# Fitting a minibinder to a mycobacterial DUF2795 protein

A largely nonpolar loop, the helix that follows it and an acidic tail make up most of the surface that this 94-residue minibinder covers. Its target is a DUF2795 domain-containing protein from Mycobacterium.

Target sequence: MIASTTEGRLRRCLKGLRFPANREDLVAAAIDNGCDQGTVDALRDMAPVTYVNLRQVLASITIVDTPAGDASVLSRDDGDADDTVN

Starting binder: SPYYNAIIVVRAPEREAPRAFDRAERAIRRVMRRRPDITAHFKYHREPGGRRLVAAFSEPLALSDIDALARALRAEGFRVRLVDGVLESRPLPR

Computed backbone of the complex, before any changes:
Amino acid sequence: MIASTTEGRLRRCLKGLRFPANREDLVAAAIDNGCDQGTVDALRDMAPVTYVNLRQVLASITIVDTPAGDASVLSRDDGDADDTVN
Amino acid sequence: SPYYNAIIVVRAPEREAPRAFDRAERAIRRVMRRRPDITAHFKYHREPGGRRLVAAFSEPLALSDIDALARALRAEGFRVRLVDGVLESRPLPR
């Protein structure tokens, strides 16, 4: 399953969130708002840094035009490389 | 100098993405060698019309860091602009 969401769903999932927010704050807000697992998983896949506005969150997450479905399930996303380089 | 919680977004068409992302990532890593106190995280996403590379940083960046990143990306053939804490980049037409 490719973790993804839509912009509209994400905005609803993050209702009431205050920035700056780290990844854990985003995940907690989505869970508290009762959001779907796909959106929560997409947030968990983000880099573990502090975000200062919704534009940064939208840039850092996989956004799809359609609900998570065949395209998301069949995607061969490399996923997070998780390599950290200085 | 002021400090910025900036991220870098590199967008490229599907066919160009592997080479574009390699160039961008190398440029970013080269600049950030001067800041061993900052960890860069690289994430890769598919999107309509292409692919997206995201570089996020463990600490806020100085203005001089952002300037150096923008210059390095431009030198590698990217159009770059800063929009609301996002350094948006895409390869220039060849």

Structures and outcomes here are computed, with each verdict coming from the score of a predicted interface rather than an experiment. Each variant is built on, and compared with, the best design so far, called the parent sequence.

## 1. What does E25R+I38V+H45R+S64A do?

H45, on the binder's second strand, rests against target I61 and hydrogen-bonds to target T62. Binder I38 grazes target N86, while the other positions make no lasting contact.

Result: The variant is predicted to improve binding and becomes the parent sequence. The new R45 keeps the bond to target T62, adds a salt bridge to target D45 and reaches the backbone of target D45 and S60. Binder V9 and V54 also settle against target A59 and S60, respectively. Arginine's reach and charge plausibly help, though no replacement is tested alone.

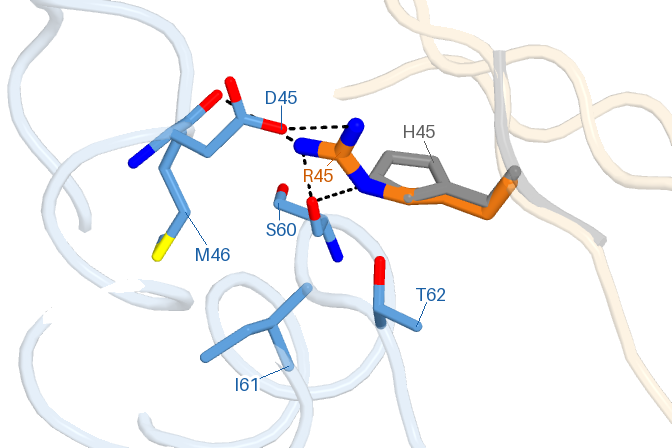
H45R beside target D45, S60 and T62, with the old side chain gray, the new one orange and target residues blue. Throughout, dashed lines are the polar contacts of just the one model drawn; some don't hold up in repeat predictions, and the text doesn't count them.

## 2. How does V9M+A56W+V86D+E88S fare?

Binder V9 lies against target A59, and binder A56 against target V49. On the binder's fifth strand, V86 contacts target R55 and Q56, while binder E88 pairs with that arginine's charge.

Result: A large predicted loss, with no reliable bound arrangement. Methionine and tryptophan may be too bulky for these close-fitting sites.

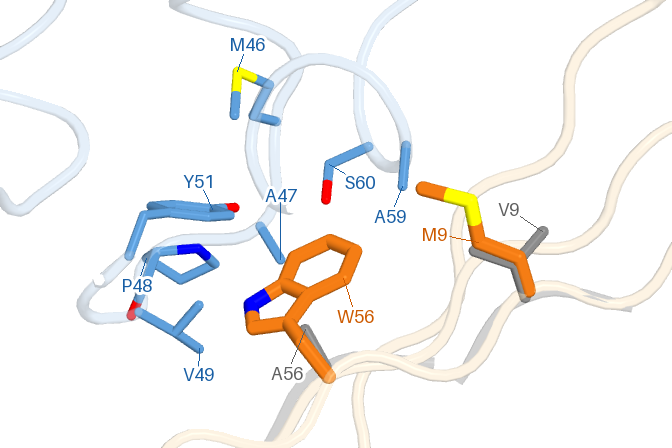
V9M and A56W superimposed on the parent's pose, near target V49 and A59.

## 3. What follows from P48D+R81Q+V86A?

Binder V86 leans on target R55 and Q56. Binder P48 only brushes target D65, and binder R81 has no regular partner.

Result: The predicted effect is negative. The binder shifts, its Q81 meeting target A71 and its A86 holding no steady contact. Alanine is probably too short to take over valine's packing against the helix.

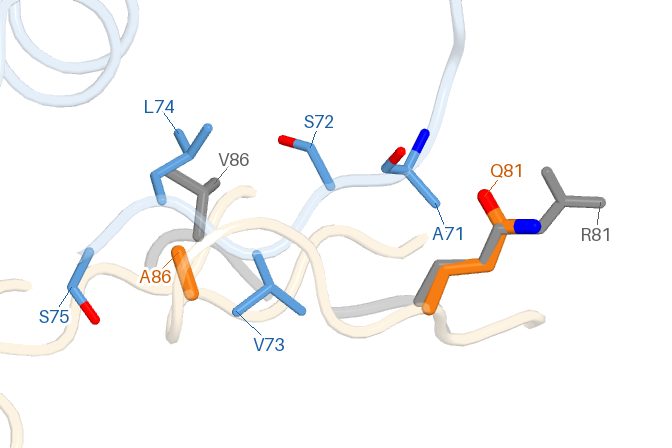
V86A and R81Q, with target A71 through S75.

## 4. What happens with A6E+V9Y+E88R?

Binder A6 skims target Q56, binder V9 meets target A59, and binder E88 forms a salt bridge with target R55.

Result: This variant is far inferior by the score and cannot be placed confidently. Tyrosine may crowd the helix, and the new arginine could repel target R55.

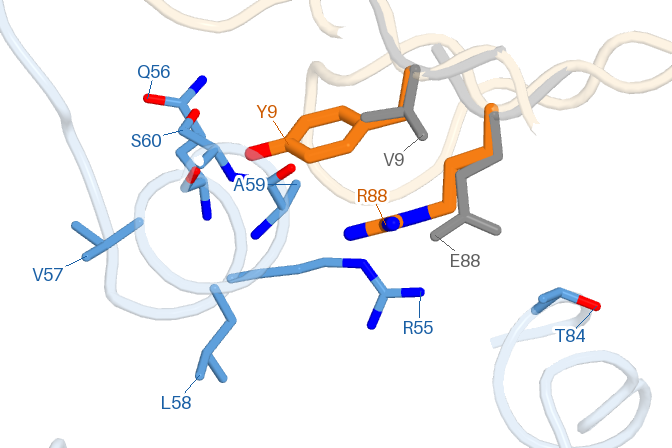
V9Y and E88R overlaid on the parent's pose, beside target R55 and A59.

## 5. How does N5I+F57Y+R81S+V86L compare?

The binder's loop residue N5 contacts target V52 and bonds through its backbone to target Q56. Binder V86 sits on target R55 and Q56, binder F57 grazes target V49, and binder R81 is unengaged.

Result: It is predicted to bind much more weakly. The new I5 still touches target V52 but lacks the backbone bond, and the leucine meets target R55 and A59. Binder R45 loses bonds to target S60 and T62. Fresh contacts with the target's tail apparently cannot offset the disturbed fit.

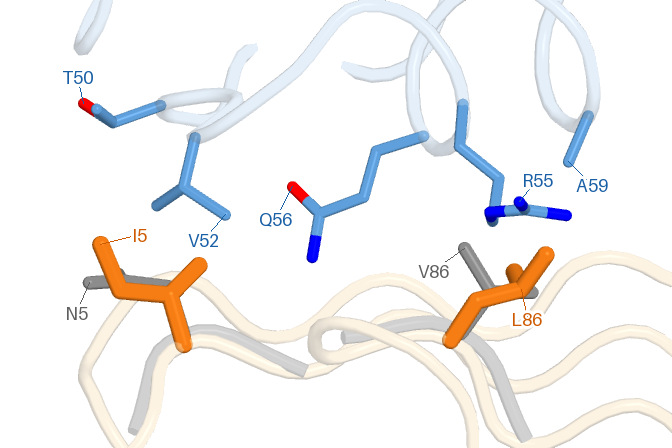
V86L and N5I with target V52, R55, Q56 and A59.

## 6. What is the effect of R29E+K43Q+L61F?

K43, on the binder's second strand, bonds to the backbone of target D45 and rests on target A47. The other positions have no steady partners.

Result: Predicted binding is essentially unchanged, and the parent sequence stays. Glutamine bonds to the backbone of both target D45 and A47, and the glutamate touches target V85, but binder R45 lets go of target T62. These changes may cancel out.

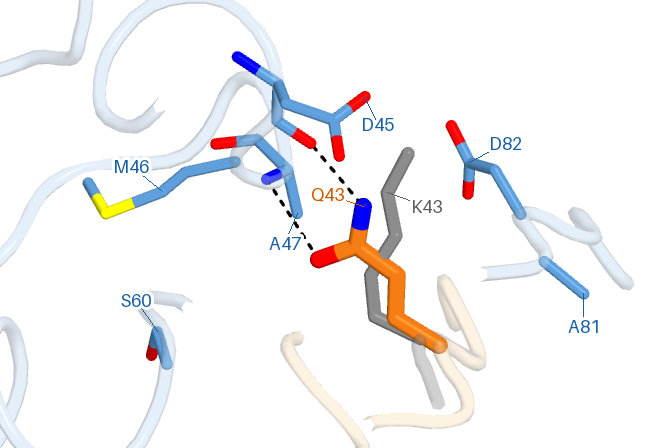
K43Q among target D45, M46, A47 and D82.

## 7. What comes of R46K+R52Q+E88A?

R52, on the binder's third strand, hydrogen-bonds to the backbone of target A59 and I61. Binder E88 pairs with target R55, while binder R46 makes no persistent contact.

Result: The set is predicted to impair binding severely, leaving no trustworthy pose. A positive side chain may suit the backbone carbonyls at the end of the target helix better than the shorter, neutral glutamine.

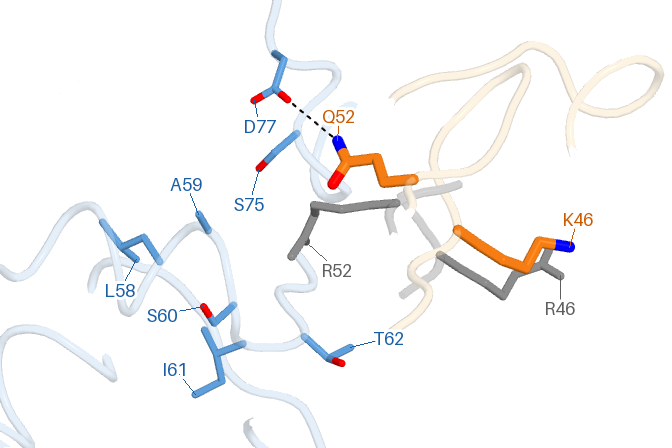
R52Q and R46K with target A59, I61 and D77.

## 8. Where does A6Q+R11N+R45N lead?

Binder R45 links target D45, S60 and T62. Binder A6 lightly touches target Q56, and binder R11 has no stable contact.

Result: A predicted loss. Asparagine keeps only the bond to the backbone of target S60, and binder R52 loses its bond to target I61. The missing reach and charge are a likely cause.

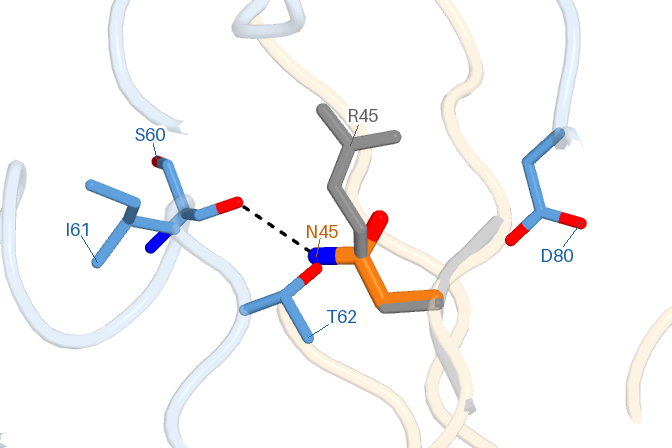
R45N next to target S60, I61 and T62.

## 9. What does R45M+P48F+V86K+R90I change?

Binder R45 bonds to target D45, S60 and T62, and binder V86 covers target R55 and Q56. The other positions contribute little direct contact.

Result: The predicted effect is strongly negative. Methionine lies along target S60 to T62 without polar bonds, while lysine brings a like charge close to target R55. Repulsion may help explain why the binder shifts and its D84 releases target N53.

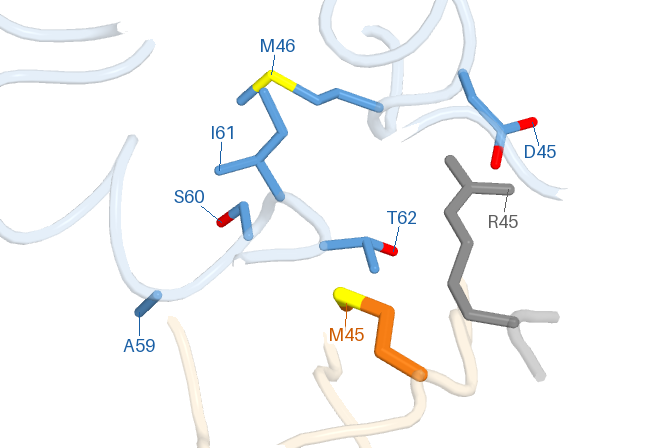
R45M with target D45, S60, I61 and T62.

## 10. How does K43N+V83E+R90Y turn out?

Binder K43 engages target D45 and A47. V83, on the binder's fourth strand, rests against target R55, and binder R90 has no regular partner.

Result: The variant is inferior by the score, despite a new salt bridge from the glutamate to target R55. Asparagine bonds to target D82 instead, perhaps being too short for lysine's partners. Binder R45 also loses its salt bridge.

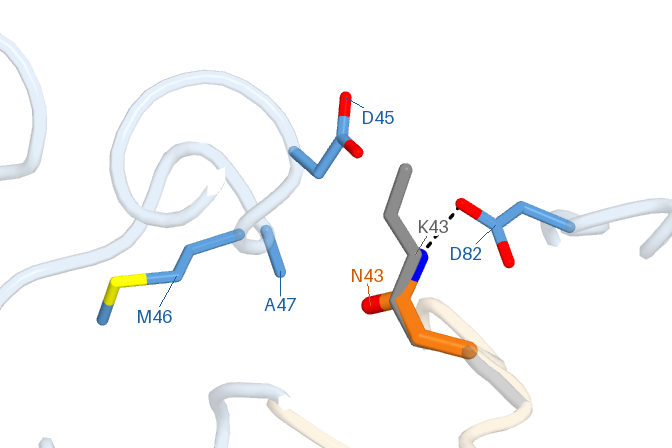
K43N near target D45, A47 and D82.

## 11. What about I7Y+K43M+E47Q+A56L?

Binder I7 nestles against target Y51 and Q56, binder K43 bonds to target D45, and binder A56 meets target V49. Binder E47 is unengaged.

Result: Much weaker binding is predicted. Methionine and leucine both spread their contacts, but methionine cannot supply lysine's hydrogen bond, and the new tyrosine leaves target Y51. Binder V9 parts from target A59, suggesting that added bulk unsettles the fit.

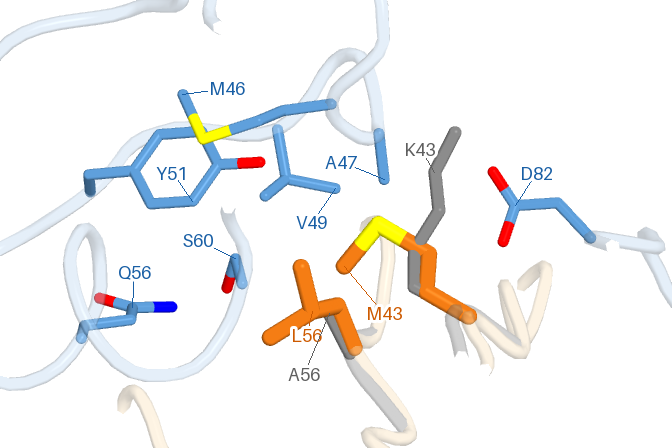
K43M and A56L with target M46, A47, V49 and Y51.

## 12. What does I7A+V54W+F57M+V83D do?

Binder I7 contacts target Y51 and Q56, while binder V54 and V83 meet target S60 and R55, respectively. Binder F57 just reaches target V49.

Result: A steep predicted loss, without a dependable pose. Alanine could leave a gap while tryptophan overfills a neighbouring site.

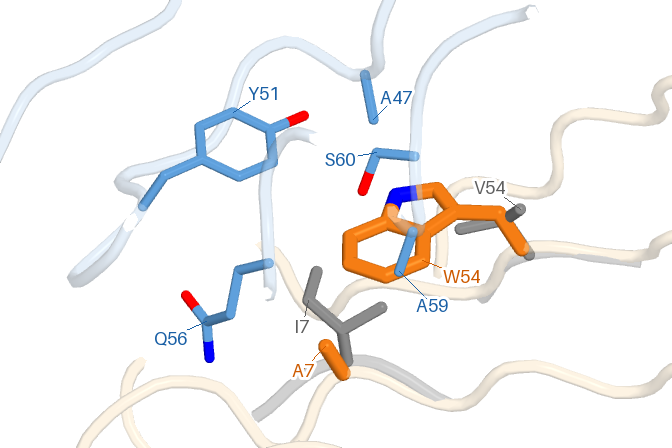
V54W and I7A placed on the parent's pose, by target Y51, Q56 and S60.

## 13. How does N5R+A56V+R90D fare?

Binder N5 engages target V52 and Q56, and binder A56 sits against target V49. Binder R90 makes no lasting contact.

Result: These replacements are predicted to impair binding greatly. Arginine adds contact with target T50 and valine with target A47, while binder V9 loses target A59. Branched valine might wedge the surfaces apart, but the contacts hardly explain so large a drop.

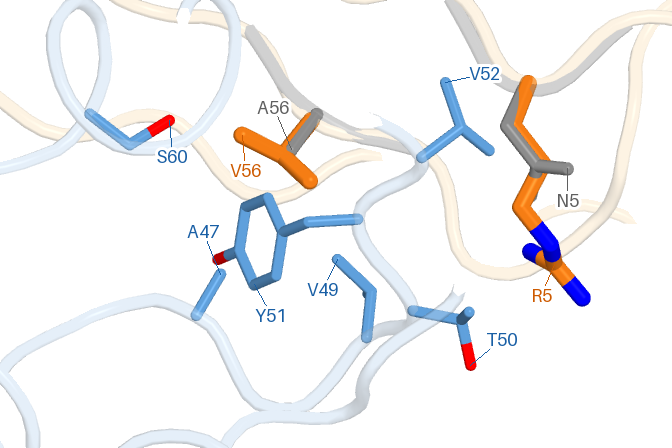
N5R and A56V beside target A47, V49, T50 and V52.

## 14. What happens with I7M+R45F+R52K+E88I?

Binder I7 touches target Y51 and Q56. Binder R45 and E88 form salt bridges with target D45 and R55, respectively, and binder R52 bonds to target A59 and I61.

Result: The variant is about level by the score and is not carried forward. In a shifted pose, methionine keeps isoleucine's partners, phenylalanine lies on target S60 and I61, and lysine still bonds to target A59. Both salt bridges are gone, so neither seems indispensable.

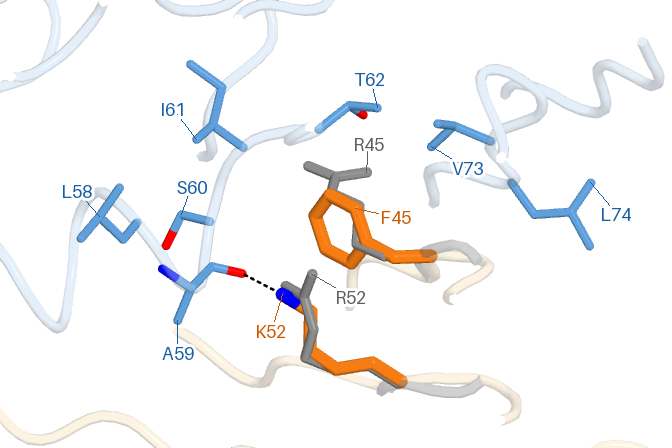
R45F and R52K with target A59, S60 and I61.

## 15. What follows from H41F+K43V+E47N?

All these positions lie on the binder's second strand. Its H41 covers target A47 and P48, its K43 bonds to target D45, and its E47 lacks a steady partner.

Result: The predicted effect is sharply negative. Phenylalanine extends to target V49, but valine makes no stable contact, the binder moves and its R45 loses the salt bridge. Losing the long hydrogen-bond donor at binder position 43 is a plausible cause.

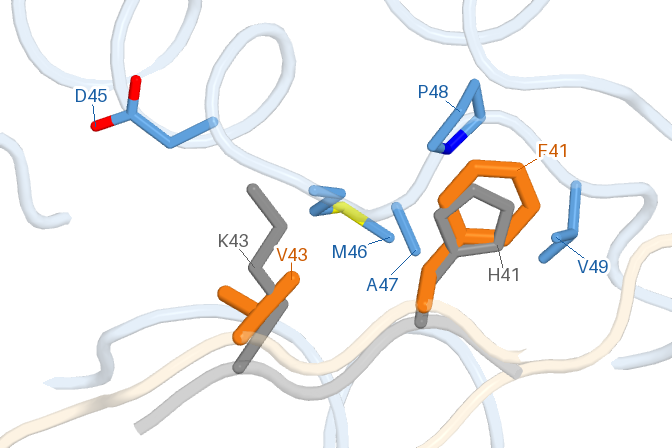
H41F and K43V along target D45 through V49.

## 16. How does E47Y+R52Y+F57T+E88R compare?

Binder R52 holds the backbone of target A59 and I61, and binder E88 pairs with target R55. The other positions have little or no contact.

Result: It is predicted to bind far more weakly. The binder shifts, its Y52 resting on target V73 without the backbone bonds and its R88 making only glancing contacts. Removing both polar links to the helix region probably contributes.

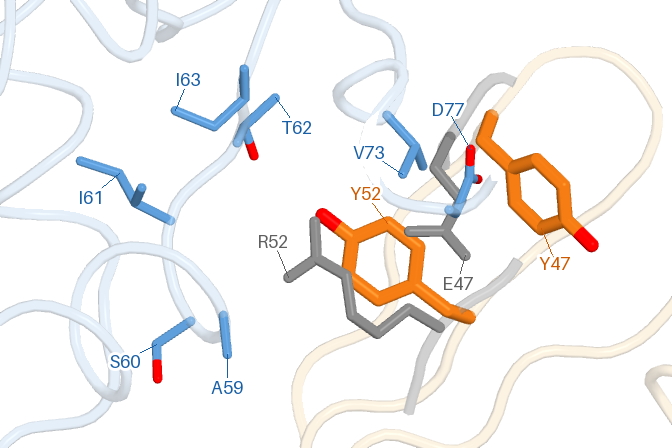
R52Y and E47Y with target A59, I61 and V73.

## 17. What is the effect of F57M+S58V+R81L?

Binder F57 and S58, where the third strand becomes a loop, both brush target V49. Binder R81 has no consistent partner.

Result: A large predicted loss. The new valine sits more fully against target V49, and hydrogen bonds appear elsewhere, so the contacts do not account for the outcome.

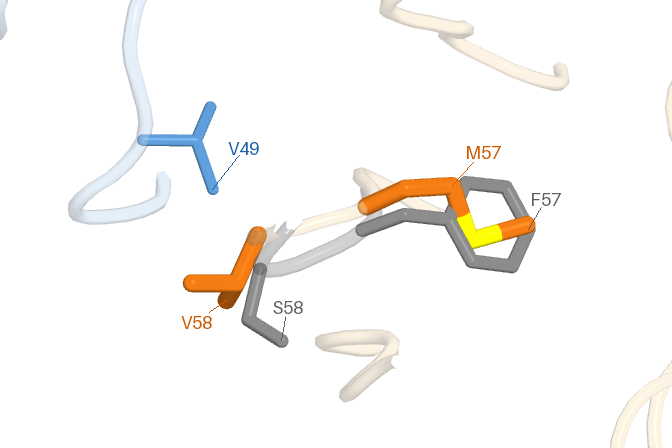
S58V and F57M beside target V49.

## 18. What comes of A6I+H41Y+K43Q?

Binder H41 lies over target A47 and P48, binder K43 engages target D45 and A47, and binder A6 skims target Q56.

Result: The variant is predicted to bind more tightly and becomes the parent sequence. Tyrosine keeps histidine's partners and adds target V49 and T84, spanning loop and tail. Glutamine bonds to the backbone of target D45 and A47 and touches target M46 and D82, while isoleucine stays peripheral. Since K43Q also appears in the neutral variant 6, tyrosine or the combination may be responsible.

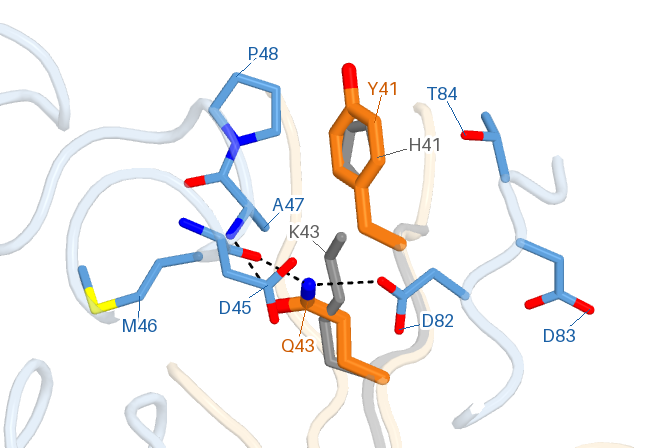
K43Q and H41Y with target D45, A47, P48, D82 and T84.

## 19. Where does I7Y+Q43N+R45N lead?

Binder I7 rests on target Y51 and Q56. Binder Q43 and R45 together bond to target D45, A47, S60 and T62.

Result: Far inferior by the score, this variant has no convincing pose. The asparagines may fall short of their partners, and tyrosine may fit poorly against the helix.

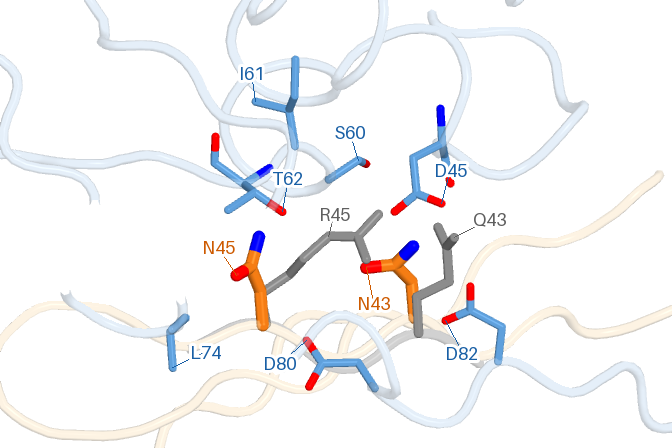
R45N and Q43N overlaid on the parent's pose, near target D45, S60, T62 and D82.

## What this target wants

The best design is variant 18, which carries A6I+E25R+I38V+H41Y+K43Q+H45R+S64A relative to the start. It is far superior to the starting binder by the score, and its interface is confidently predicted.

Final binder: SPYYNIIIVVRAPEREAPRAFDRARRAIRRVMRRRPDVTAYFQYRREPGGRRLVAAFSEPLALADIDALARALRAEGFRVRLVDGVLESRPLPR

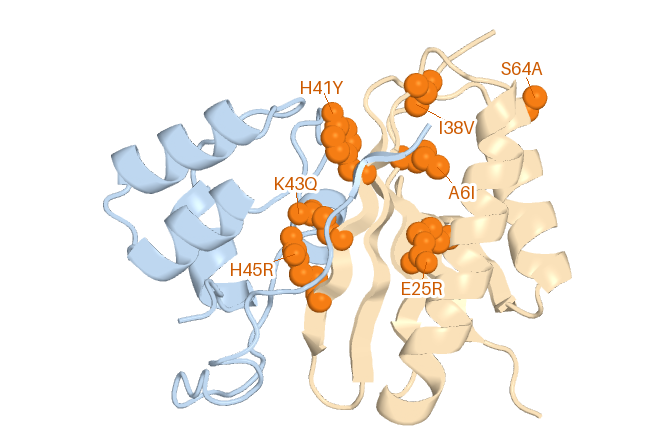
The final complex, with the target pale blue, the binder pale orange and side chains that differ from the start as orange spheres.

Because replacements always come in groups, preferences at single positions are inferences. On the binder's second strand, the predictions favor tyrosine at 41 to cover the target's loop and tail, and a long hydrogen-bond donor such as glutamine at 43. Arginine suits 45, although phenylalanine is tolerated in one combination. Binder A40 and F42 pair backbone to backbone with target V85 and D83, and binder position 52 does best with a long, positive side chain directed at the end of the target helix.

Elsewhere the predictions favor modest nonpolar side chains: binder I7, V9, V54, V83 and V86 against the helix, and binder A56 against target V49. They disfavor extra bulk at binder positions 9, 54 and 56, short side chains at 43 and 45, and positive charge facing target R55. Extra contacts alone are a poor guide, since several variants gain them and are still predicted to bind more weakly.